Designing an antibody Fv against a Bifidobacterium MmyB-like regulator

Our target is the MmyB-like transcription regulator ligand binding domain-containing protein from Bifidobacterium: MEFQPMIHPRIHRTHPDIDQQDILEVWRNALVSAPVINSQGSRKVWLTLGFDGQGRLMELASVNDDARLWMVFHAMTPPSRKTLREFLTRGRD

We start from this Fv, with VH and VL each numbered sequentially: VH: EVKLEESGGGLVQPGGSMKLSCVASGFTDDRYLINWVRQSPEKGLEWVAEIFILKDASVTYYAESVKGRFTISSDKSKRSVYLQMNNLRAEDTGIYFCSLFESYYHYWGQGTLVTVSS VL: QAVVTQESALTTSPGETVTLTCRSSTGELTPYDTINWVQEKPDHLFTGLIGGTDDRTPGVPARFSGSLIGDKAALTITGAQTDDEAIYFCALPLDDDTVFGGGTKLTVL

Backbone model:
């Protein structure tokens, strides 16, 4: 649908140093994205890592609604250790 | 076979500096993390620092007790991780291990002894 | 301030099944908590066993398995051997620390 996600206004409120532009830069230039496997109900949460325009490595969390709109509801820099571990390769195969 | 080898430990005076090395080999994934963990008789096992390596990026984290004094770094081409320790204190004395997580597999090195004493 | 609690000591016999547990003061452990298990033998010889709650490291004998049981992490040794006598630590990575338990001394008689 859209190239750009909707960005929840709460993000800037809790992280004054993260603007909408910063999040959009990460979104456009993502290094890696993966769904969170523990999904309940009708929404899947996706994690994204990427650099913003200032060179900060940032994690994003987003959902895709039935209307095929992406909403970024979480952003954080630097990434949390838990989010980074979600991107380790699973080695059982 | 995955192997980890620490080096660089020794005797140093309080306020001194030392650099430890960890060479990790036997795996090909470009996503992995290395922890430095130390062991002392008084505190047991204590996490020191972590570096997460992801393609061309890395992210570092430090225990509160070492922030501002220790710096973890990497040379990805050599599969090496370093721990620069500055302004060393007696309580930094211990055996320093690197541990590797690759594909959620957990490996430890043999350790290198750091002694901070007058 | 997180505290990770383990049994201080357990005794088992060759051939028996023994389970070591690991509990966090921060609340229930979930599948998103990547509990690590490591074995220490004399002269500070550490061997990583489990890297992500149930991810057994290659070369570790199949008798070692990791799991979540209720709100705790567990390391189970199915068919203990005398060579399994060691100290076993669990570790919980958090954002600002990785917290090690005090270790469980396993005796195999």
């Amino acid at each position: 649908m859209e190239f750009q996600p909707m960005i929840h206004p709460r993000i800037h409120r809790t992280h004054p140093d993260i603007d909408q532009q910063d999040i959009l830069e990460v979104w456009r230039n993502a290094l890696v994205s993966a769904p969170v496997i523990n999904s309940q109900g009708s929404r899947k949460v996706w994690l994204t890592l990427g650099f913003d325009g200032q060179g900060r490595l940032m994690e994003l969390a987003s959902v895709n609604d039935d209307a095929r709109l992406w909403m970024v509801f979480h952003a954080m820099t630097p990434p949390s250790r838990k989010t980074l571990r979600e991107f380790l390769t699973r080695g059982r195969d | 076979e995955v192997k980890l080898e620490e080096s660089g430990g020794g005797l140093v005076q309080p306020g001194g500096s030392m650099k430890l090395s960890c060479v990790a080999s036997g795996f090909t994934d470009d996503r992995y993390l290395i922890n430095w963990v130390r062991q002392s008789p008084e505190k047991g096992l204590e996490w020191v620092a972590e570096i997460f390596i992801l393609k061309d990026a890395s992210v570092t984290y430090y225990a509160e007790s070492v922030k501002g004094r220790f710096t973890i770094s990497s040379d990805k081409s050599k599969r090496s991780v370093y721990l620069q320790m500055n302004n060393l204190r007696a309580e930094d004395t211990g055996i320093y291990f690197c541990s590797l997580f690759e594909s959620y597999y957990h490996y430890w090195g043999q350790g290198t002894l750091v002694t901070v004493s007058s | 301030q997180a505290v990770v609690t383990q049994e201080s000591a357990l005794t088992t016999s060759p051939g028996e099944t023994v389970t070591l547990t690991c509990r966090s003061s921060t609340g229930e452990l979930t599948p998103y908590d990547t509990i690590n298990w490591v074995q220490e033998k004399p002269d500070h010889l550490f061997t990583g066993l489990i890297g992500g709650t149930d991810d057994r490291t290659p070369g570790v004998p199949a008798r070692f398995s990791g799991s979540l049981i209720g709100d705790k992490a567990a390391l189970t040794i199915t068919g203990a051997q005398t060579d399994d006598e060691a100290i076993y630590f669990c570790a919980l990575p958090l954002d600002d620390d990785t917290v090690f338990g005090g270790g469980t001394k396993l005796t195999v008689l």

All structures and binding effects here are model predictions, and none is an experimental finding.

We begin with VL L94V, in CDR-L3, which is computed to be unfavorable against the starting design, our first baseline. The leucine's backbone hydrogen-bonds to R81 of the target, whereas valine keeps no lasting contact. Since that bond comes from the main chain, the side chain probably matters indirectly, through how the loop sits. We keep the leucine.

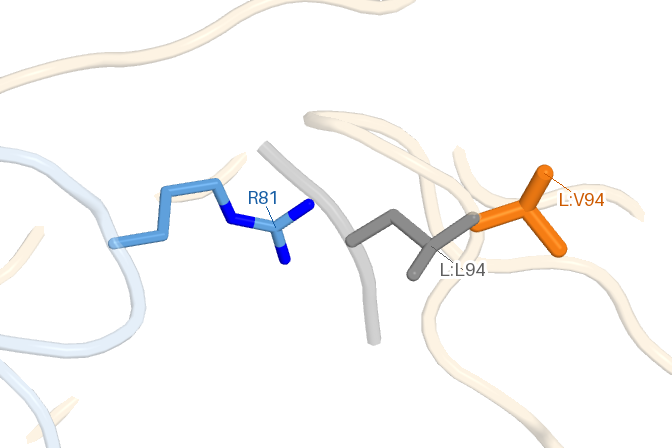
VL L94V near target R81, with the old side chain in gray, the new one in orange and target residues in blue. These views use one predicted model apiece and draw its polar contacts as dashes; the discussion ignores those that don't recur across predictions.

Round two combines VH Y104D, VL L94W and VL T98Q, and the set is computed to be strongly unfavorable. In the baseline, VH Y104 of CDR-H3 lies against target L88 and R90 and hydrogen-bonds to the backbone of R85, while both VL residues bond to R81. The variant cannot be placed reliably on the target, so we have no new contacts to read and cannot blame any single replacement.

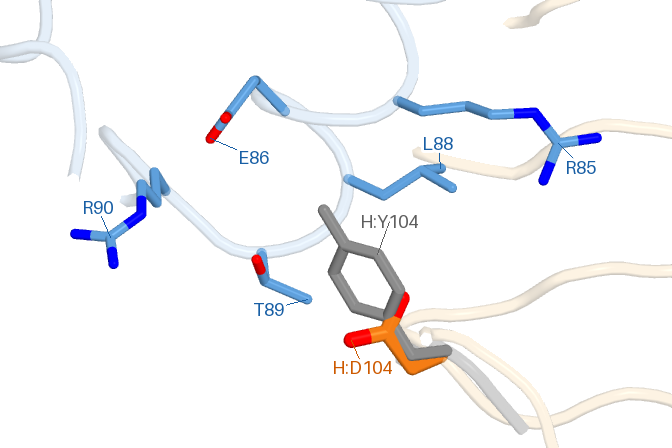
VH Y104D with target R85, E86, L88, T89 and R90.

Next comes VL P93E in CDR-L3, computed to be unfavorable. Proline rests against target R85; glutamate keeps that contact and adds salt bridges to R81 and R85. The charges match, but elsewhere VH D29 loses its hydrogen bond to target T89, and VH K55 its bond to the L31 backbone. Proline restricts the backbone, and that may be worth more here than the added ion pairs.

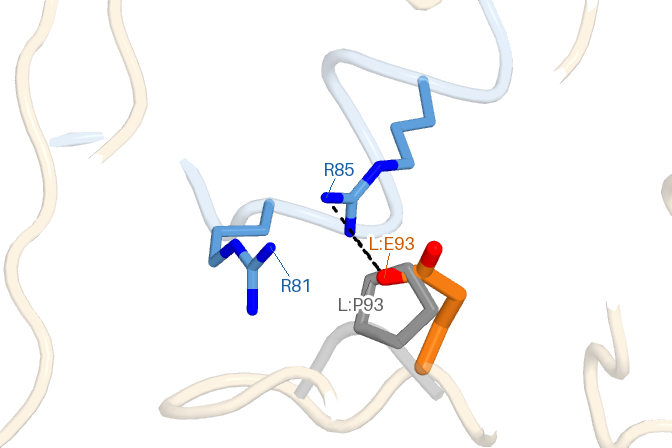
VL P93E with target R81 and R85.

In round four, VL T98Y is computed to be highly unfavorable. The small CDR-L3 threonine hydrogen-bonds to target R81, and tyrosine finds no stable partner. Both have a hydroxyl, but tyrosine carries it at the far end of a ring, probably out of position for this arginine. VL D55 also loses its salt bridge to target R90.

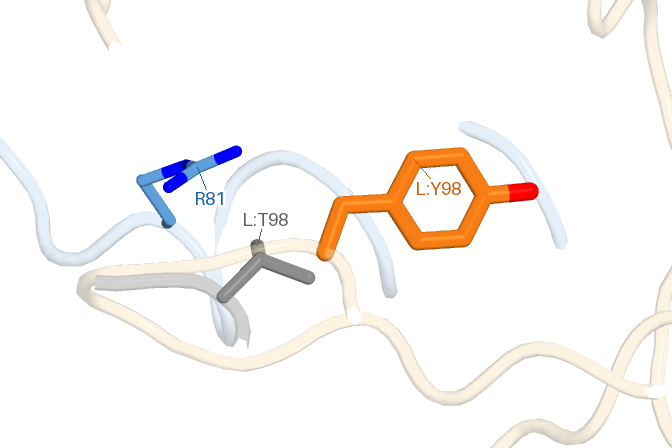
VL T98Y with target R81.

Round five brings VH L33N, VL T34G and VL P93F, together computed to be unfavorable. All three original residues meet target R85, though the threonine only grazes it. Afterward, phenylalanine still lies against R85, asparagine moves to L88, glycine has no persistent contact, and the Fv shifts on the target. Exchanging proline and introducing glycine could loosen the VL loops, but we cannot separate the effects. The starting design remains the baseline.

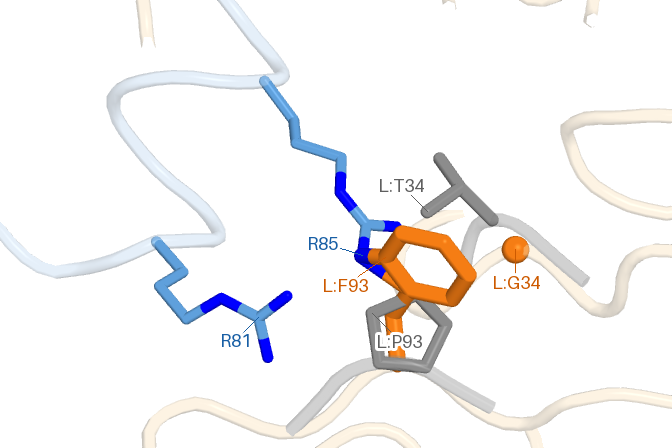
VL P93F and VL T34G with target R81 and R85.

For round six we have VH L54I in CDR-H2, which is computed to be favorable. Leucine only brushes V32 and L49 on the target's strands. Isoleucine packs against both and also reaches F87 on the helix. The two side chains are equally large, so the likely advantage is shape, with a branch nearer the backbone fitting this hydrophobic patch more closely. Nearby, VH A57 gains contact with target L57, and VH F52 trades L88 for R81 and R85. This design becomes the baseline.

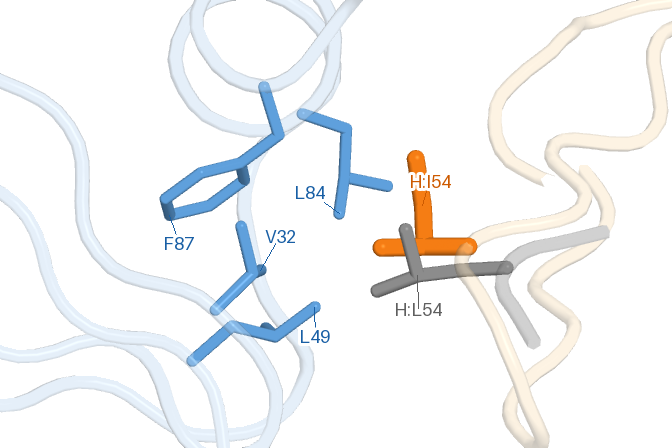
VH L54I with target V32, L49, L84 and F87.

Round seven, VH F101R in CDR-H3, is computed to be unfavorable. Phenylalanine has only faint contact with target R85 and L88. Arginine packs against L88 but brings its positive charge close to R85, and repulsion with no new acid to offset it is a plausible cost. VH R31 gains backbone hydrogen bonds at target R90 and G91, while VH I54 slips off L49.

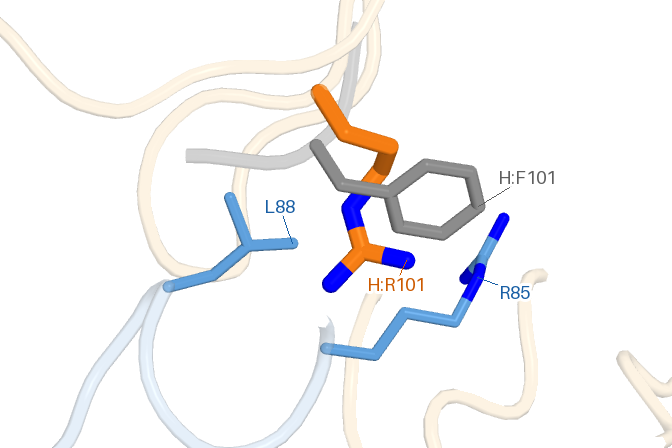
VH F101R with target R85 and L88.

We turn to CDR-H1, where VH R31Y is computed to be unfavorable. Arginine hydrogen-bonds to the backbone of target F87. Tyrosine bonds to the backbone of L84 instead and lays its ring against F87 and L88, while VH I54 loses L49. Arginine may simply suit this spot better, since exposed carbonyls near the end of a helix welcome a positively charged donor.

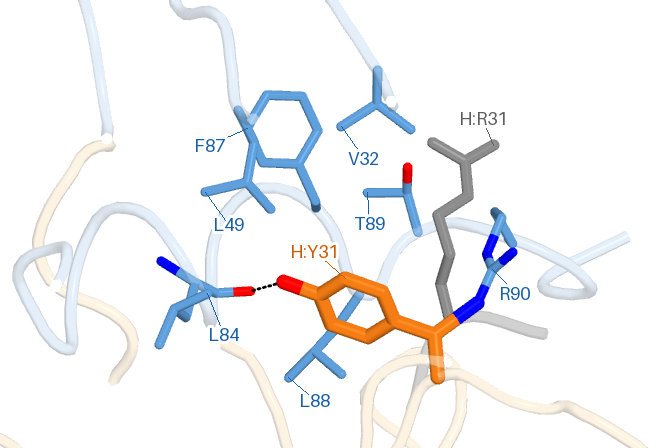
VH R31Y with nearby target residues, including L84, F87 and L88.

Round nine joins VH D29L, VH R31T and VL P93D, a combination computed to be unfavorable. In CDR-H1, hydrogen bonds to target T89 and the F87 backbone give way to packing, leucine on G91 and threonine on L88. The VL aspartate stays against R85, as proline did, and adds a salt bridge to it. Meanwhile VH W47 and VH F52 come away from target R81. The result fits the earlier preferences for arginine and proline, without isolating either.

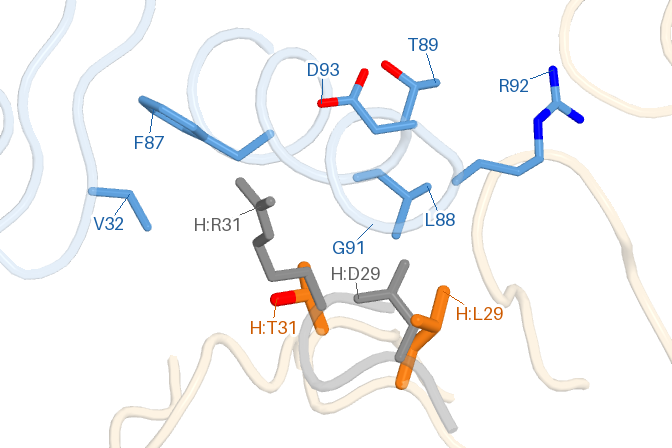
VH R31T and VH D29L with nearby target residues, including F87, L88, T89 and G91.

With VH R31I, round ten is computed to be unfavorable. Isoleucine touches target F87, but its side chain cannot make arginine's hydrogen bond to the backbone there. Aromatic, small polar and aliphatic residues have now all lost that bond, which suggests that this position needs a long donor more than extra packing. The baseline still carries only VH L54I.

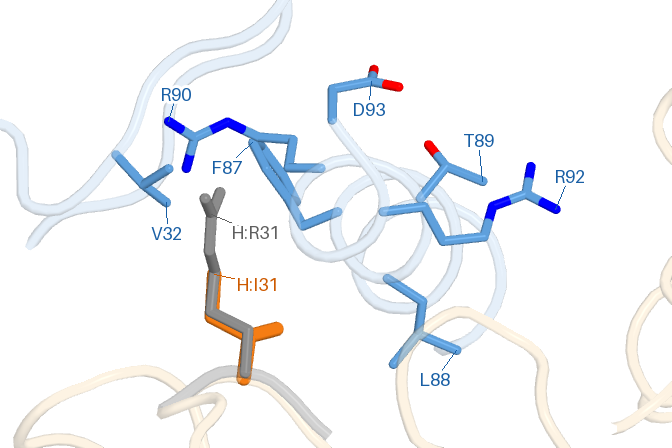
VH R31I with nearby target residues, including F87, L88 and R90.

Round eleven makes VH I54V, VH S103N and VL T98Y, and is computed to be very unfavorable. These replace the isoleucine on target V32, L49 and F87, a CDR-H3 serine bonded to the T89 backbone, and the threonine bonded to R81. No trustworthy binding arrangement emerges. VL T98Y was very costly alone and could account for this, so we learn little about the valine or asparagine.

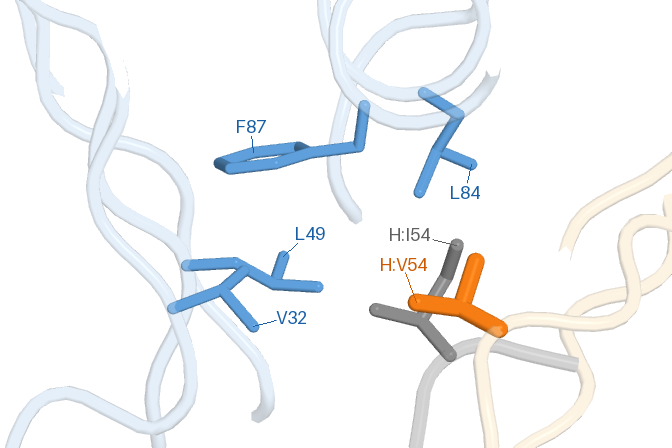
VH I54V with target V32, L49, L84 and F87.

In round twelve, VH A57G, VH Y104F and VL Y32H are computed to be strongly unfavorable as a group. Glycine gives up alanine's contacts with target F51 and L57. Phenylalanine, lacking tyrosine's hydroxyl, keeps neither the bond to the R85 backbone nor the packing on L88 and R90. In CDR-L1, histidine settles against target I37, which tyrosine only skimmed. The Fv shifts and VH I54 leaves L49 and F87, so weakened hydrophobic packing is a likely contributor.

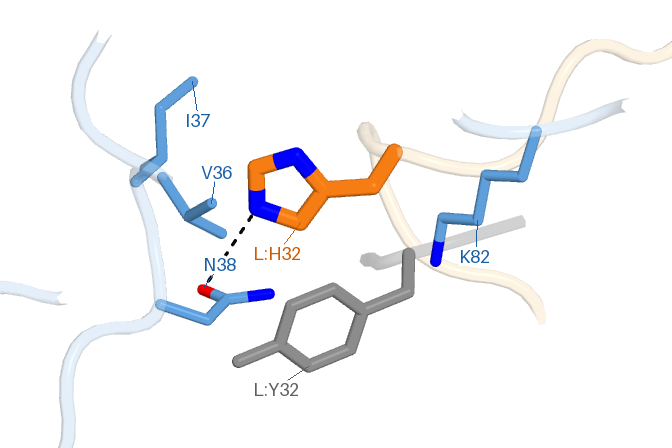
VL Y32H with target V36, I37, N38 and K82.

Round thirteen combines VH F101R, VL T34D and VL L94T, and is computed to be favorable. The new arginine again packs on target L88 and sits near R85. This time, aspartate in CDR-L1 forms a salt bridge with R85, which the old threonine hardly reached. The new CDR-L3 threonine preserves leucine's backbone bond to R81, although the similarly shaped valine lost it, a difference the contacts do not explain. VH R31 adds bonds to the target backbone at R90 and G91, while VH E50 and VH Y104 lose their polar links to R85.

Because VH F101R alone was unfavorable on this same baseline, the two VL replacements together make the difference. Perhaps the aspartate offsets the neighboring positive charges, though it is never tested alone. All three carry forward into the new baseline.

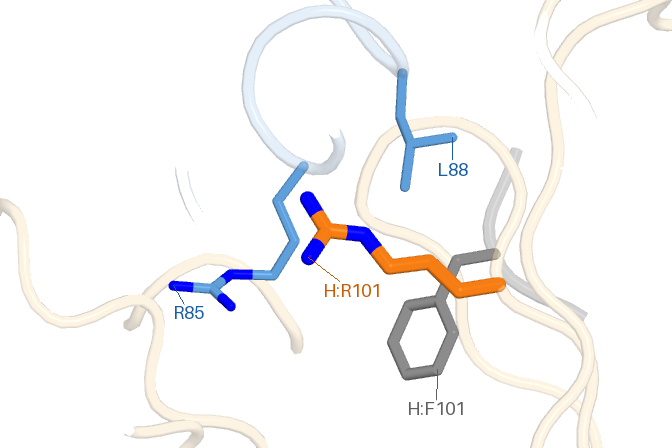
VH F101R with target R85 and L88.

Next, VH K55G, VL Y32M and VL D96E are computed to be roughly neutral. Glycine drops the CDR-H2 lysine's contact with target V32, while methionine packs against target K82, where tyrosine made only glancing contact. Glutamate in CDR-L3 stays at the fringe of R81, like the aspartate before it. Gains and losses may cancel, and the baseline stands.

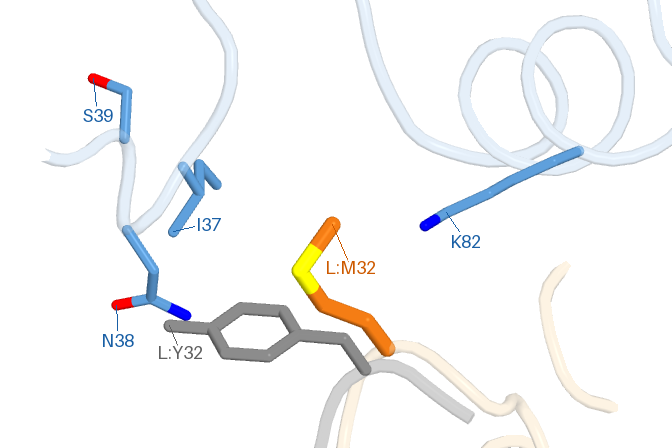
VL Y32M with target I37, N38, S39 and K82.

Round fifteen, VH A57I in CDR-H2, is also computed to be about neutral. Alanine contacts target F51 and L57; isoleucine keeps L57 and exchanges F51 for L31 and L49. As it does so, VH I54 loses L49. The larger side chain seems to redistribute the packing without improving it, and we keep alanine.

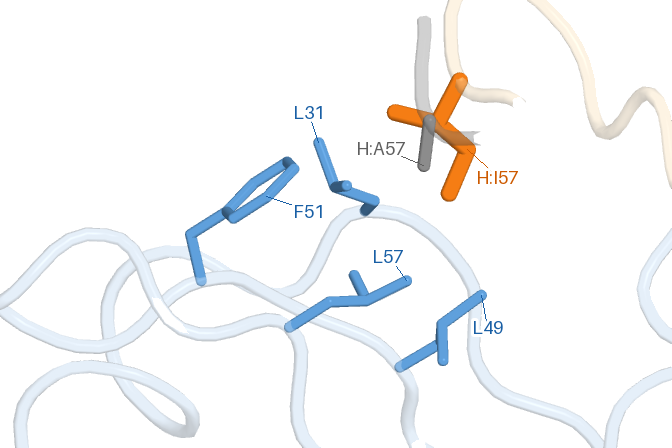
VH A57I with target L31, L49, F51 and L57.

The best design overall is therefore the one from round thirteen, carrying VH L54I, VH F101R, VL T34D and VL L94T. It is computed to be much more favorable than the start, with a confidently predicted interface: VH: EVKLEESGGGLVQPGGSMKLSCVASGFTDDRYLINWVRQSPEKGLEWVAEIFIIKDASVTYYAESVKGRFTISSDKSKRSVYLQMNNLRAEDTGIYFCSLRESYYHYWGQGTLVTVSS VL: QAVVTQESALTTSPGETVTLTCRSSTGELTPYDDINWVQEKPDHLFTGLIGGTDDRTPGVPARFSGSLIGDKAALTITGAQTDDEAIYFCALPTDDDTVFGGGTKLTVL

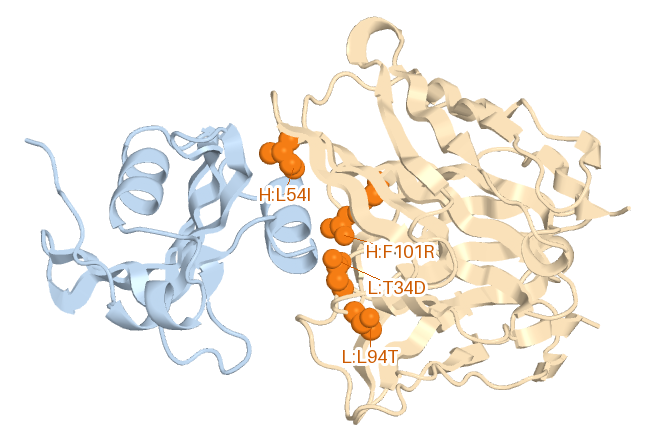
The whole final complex, with the target in pale blue, the binder in pale orange and side chains that differ from the start as orange spheres.

So what does this target want? The predictions favor a binder that meets both the charged and the hydrophobic sides of the helix running from R81 to T89. Target R81 is held by the acid VH E50, the framework aromatics VH W47 and VH Y61, the backbones of VL T94 and VL D97, and the small hydroxyl side chain of VL T98. For target R85, the favored arrangement has proline at VL 93 and aspartate at VL 34, the latter introduced alongside VL T94.

On the hydrophobic side, the predictions favor isoleucine at VH 54 against target L49 and F87, with alanine or isoleucine at VH 57 over the strands. VH F52 and VH V59 cover target L84, and VH L33 meets L88. At the end of the helix, they favor arginine at VH 31 to bond with the target backbone, and keeping tyrosine at VH 104, though that residue is only ever changed in combination.

The predictions argue against tyrosine at VL 98, valine at VL 94, giving up VL P93 for a salt bridge, trading VH R31 for packing, and placing arginine at VH 101 without the accompanying VL replacements.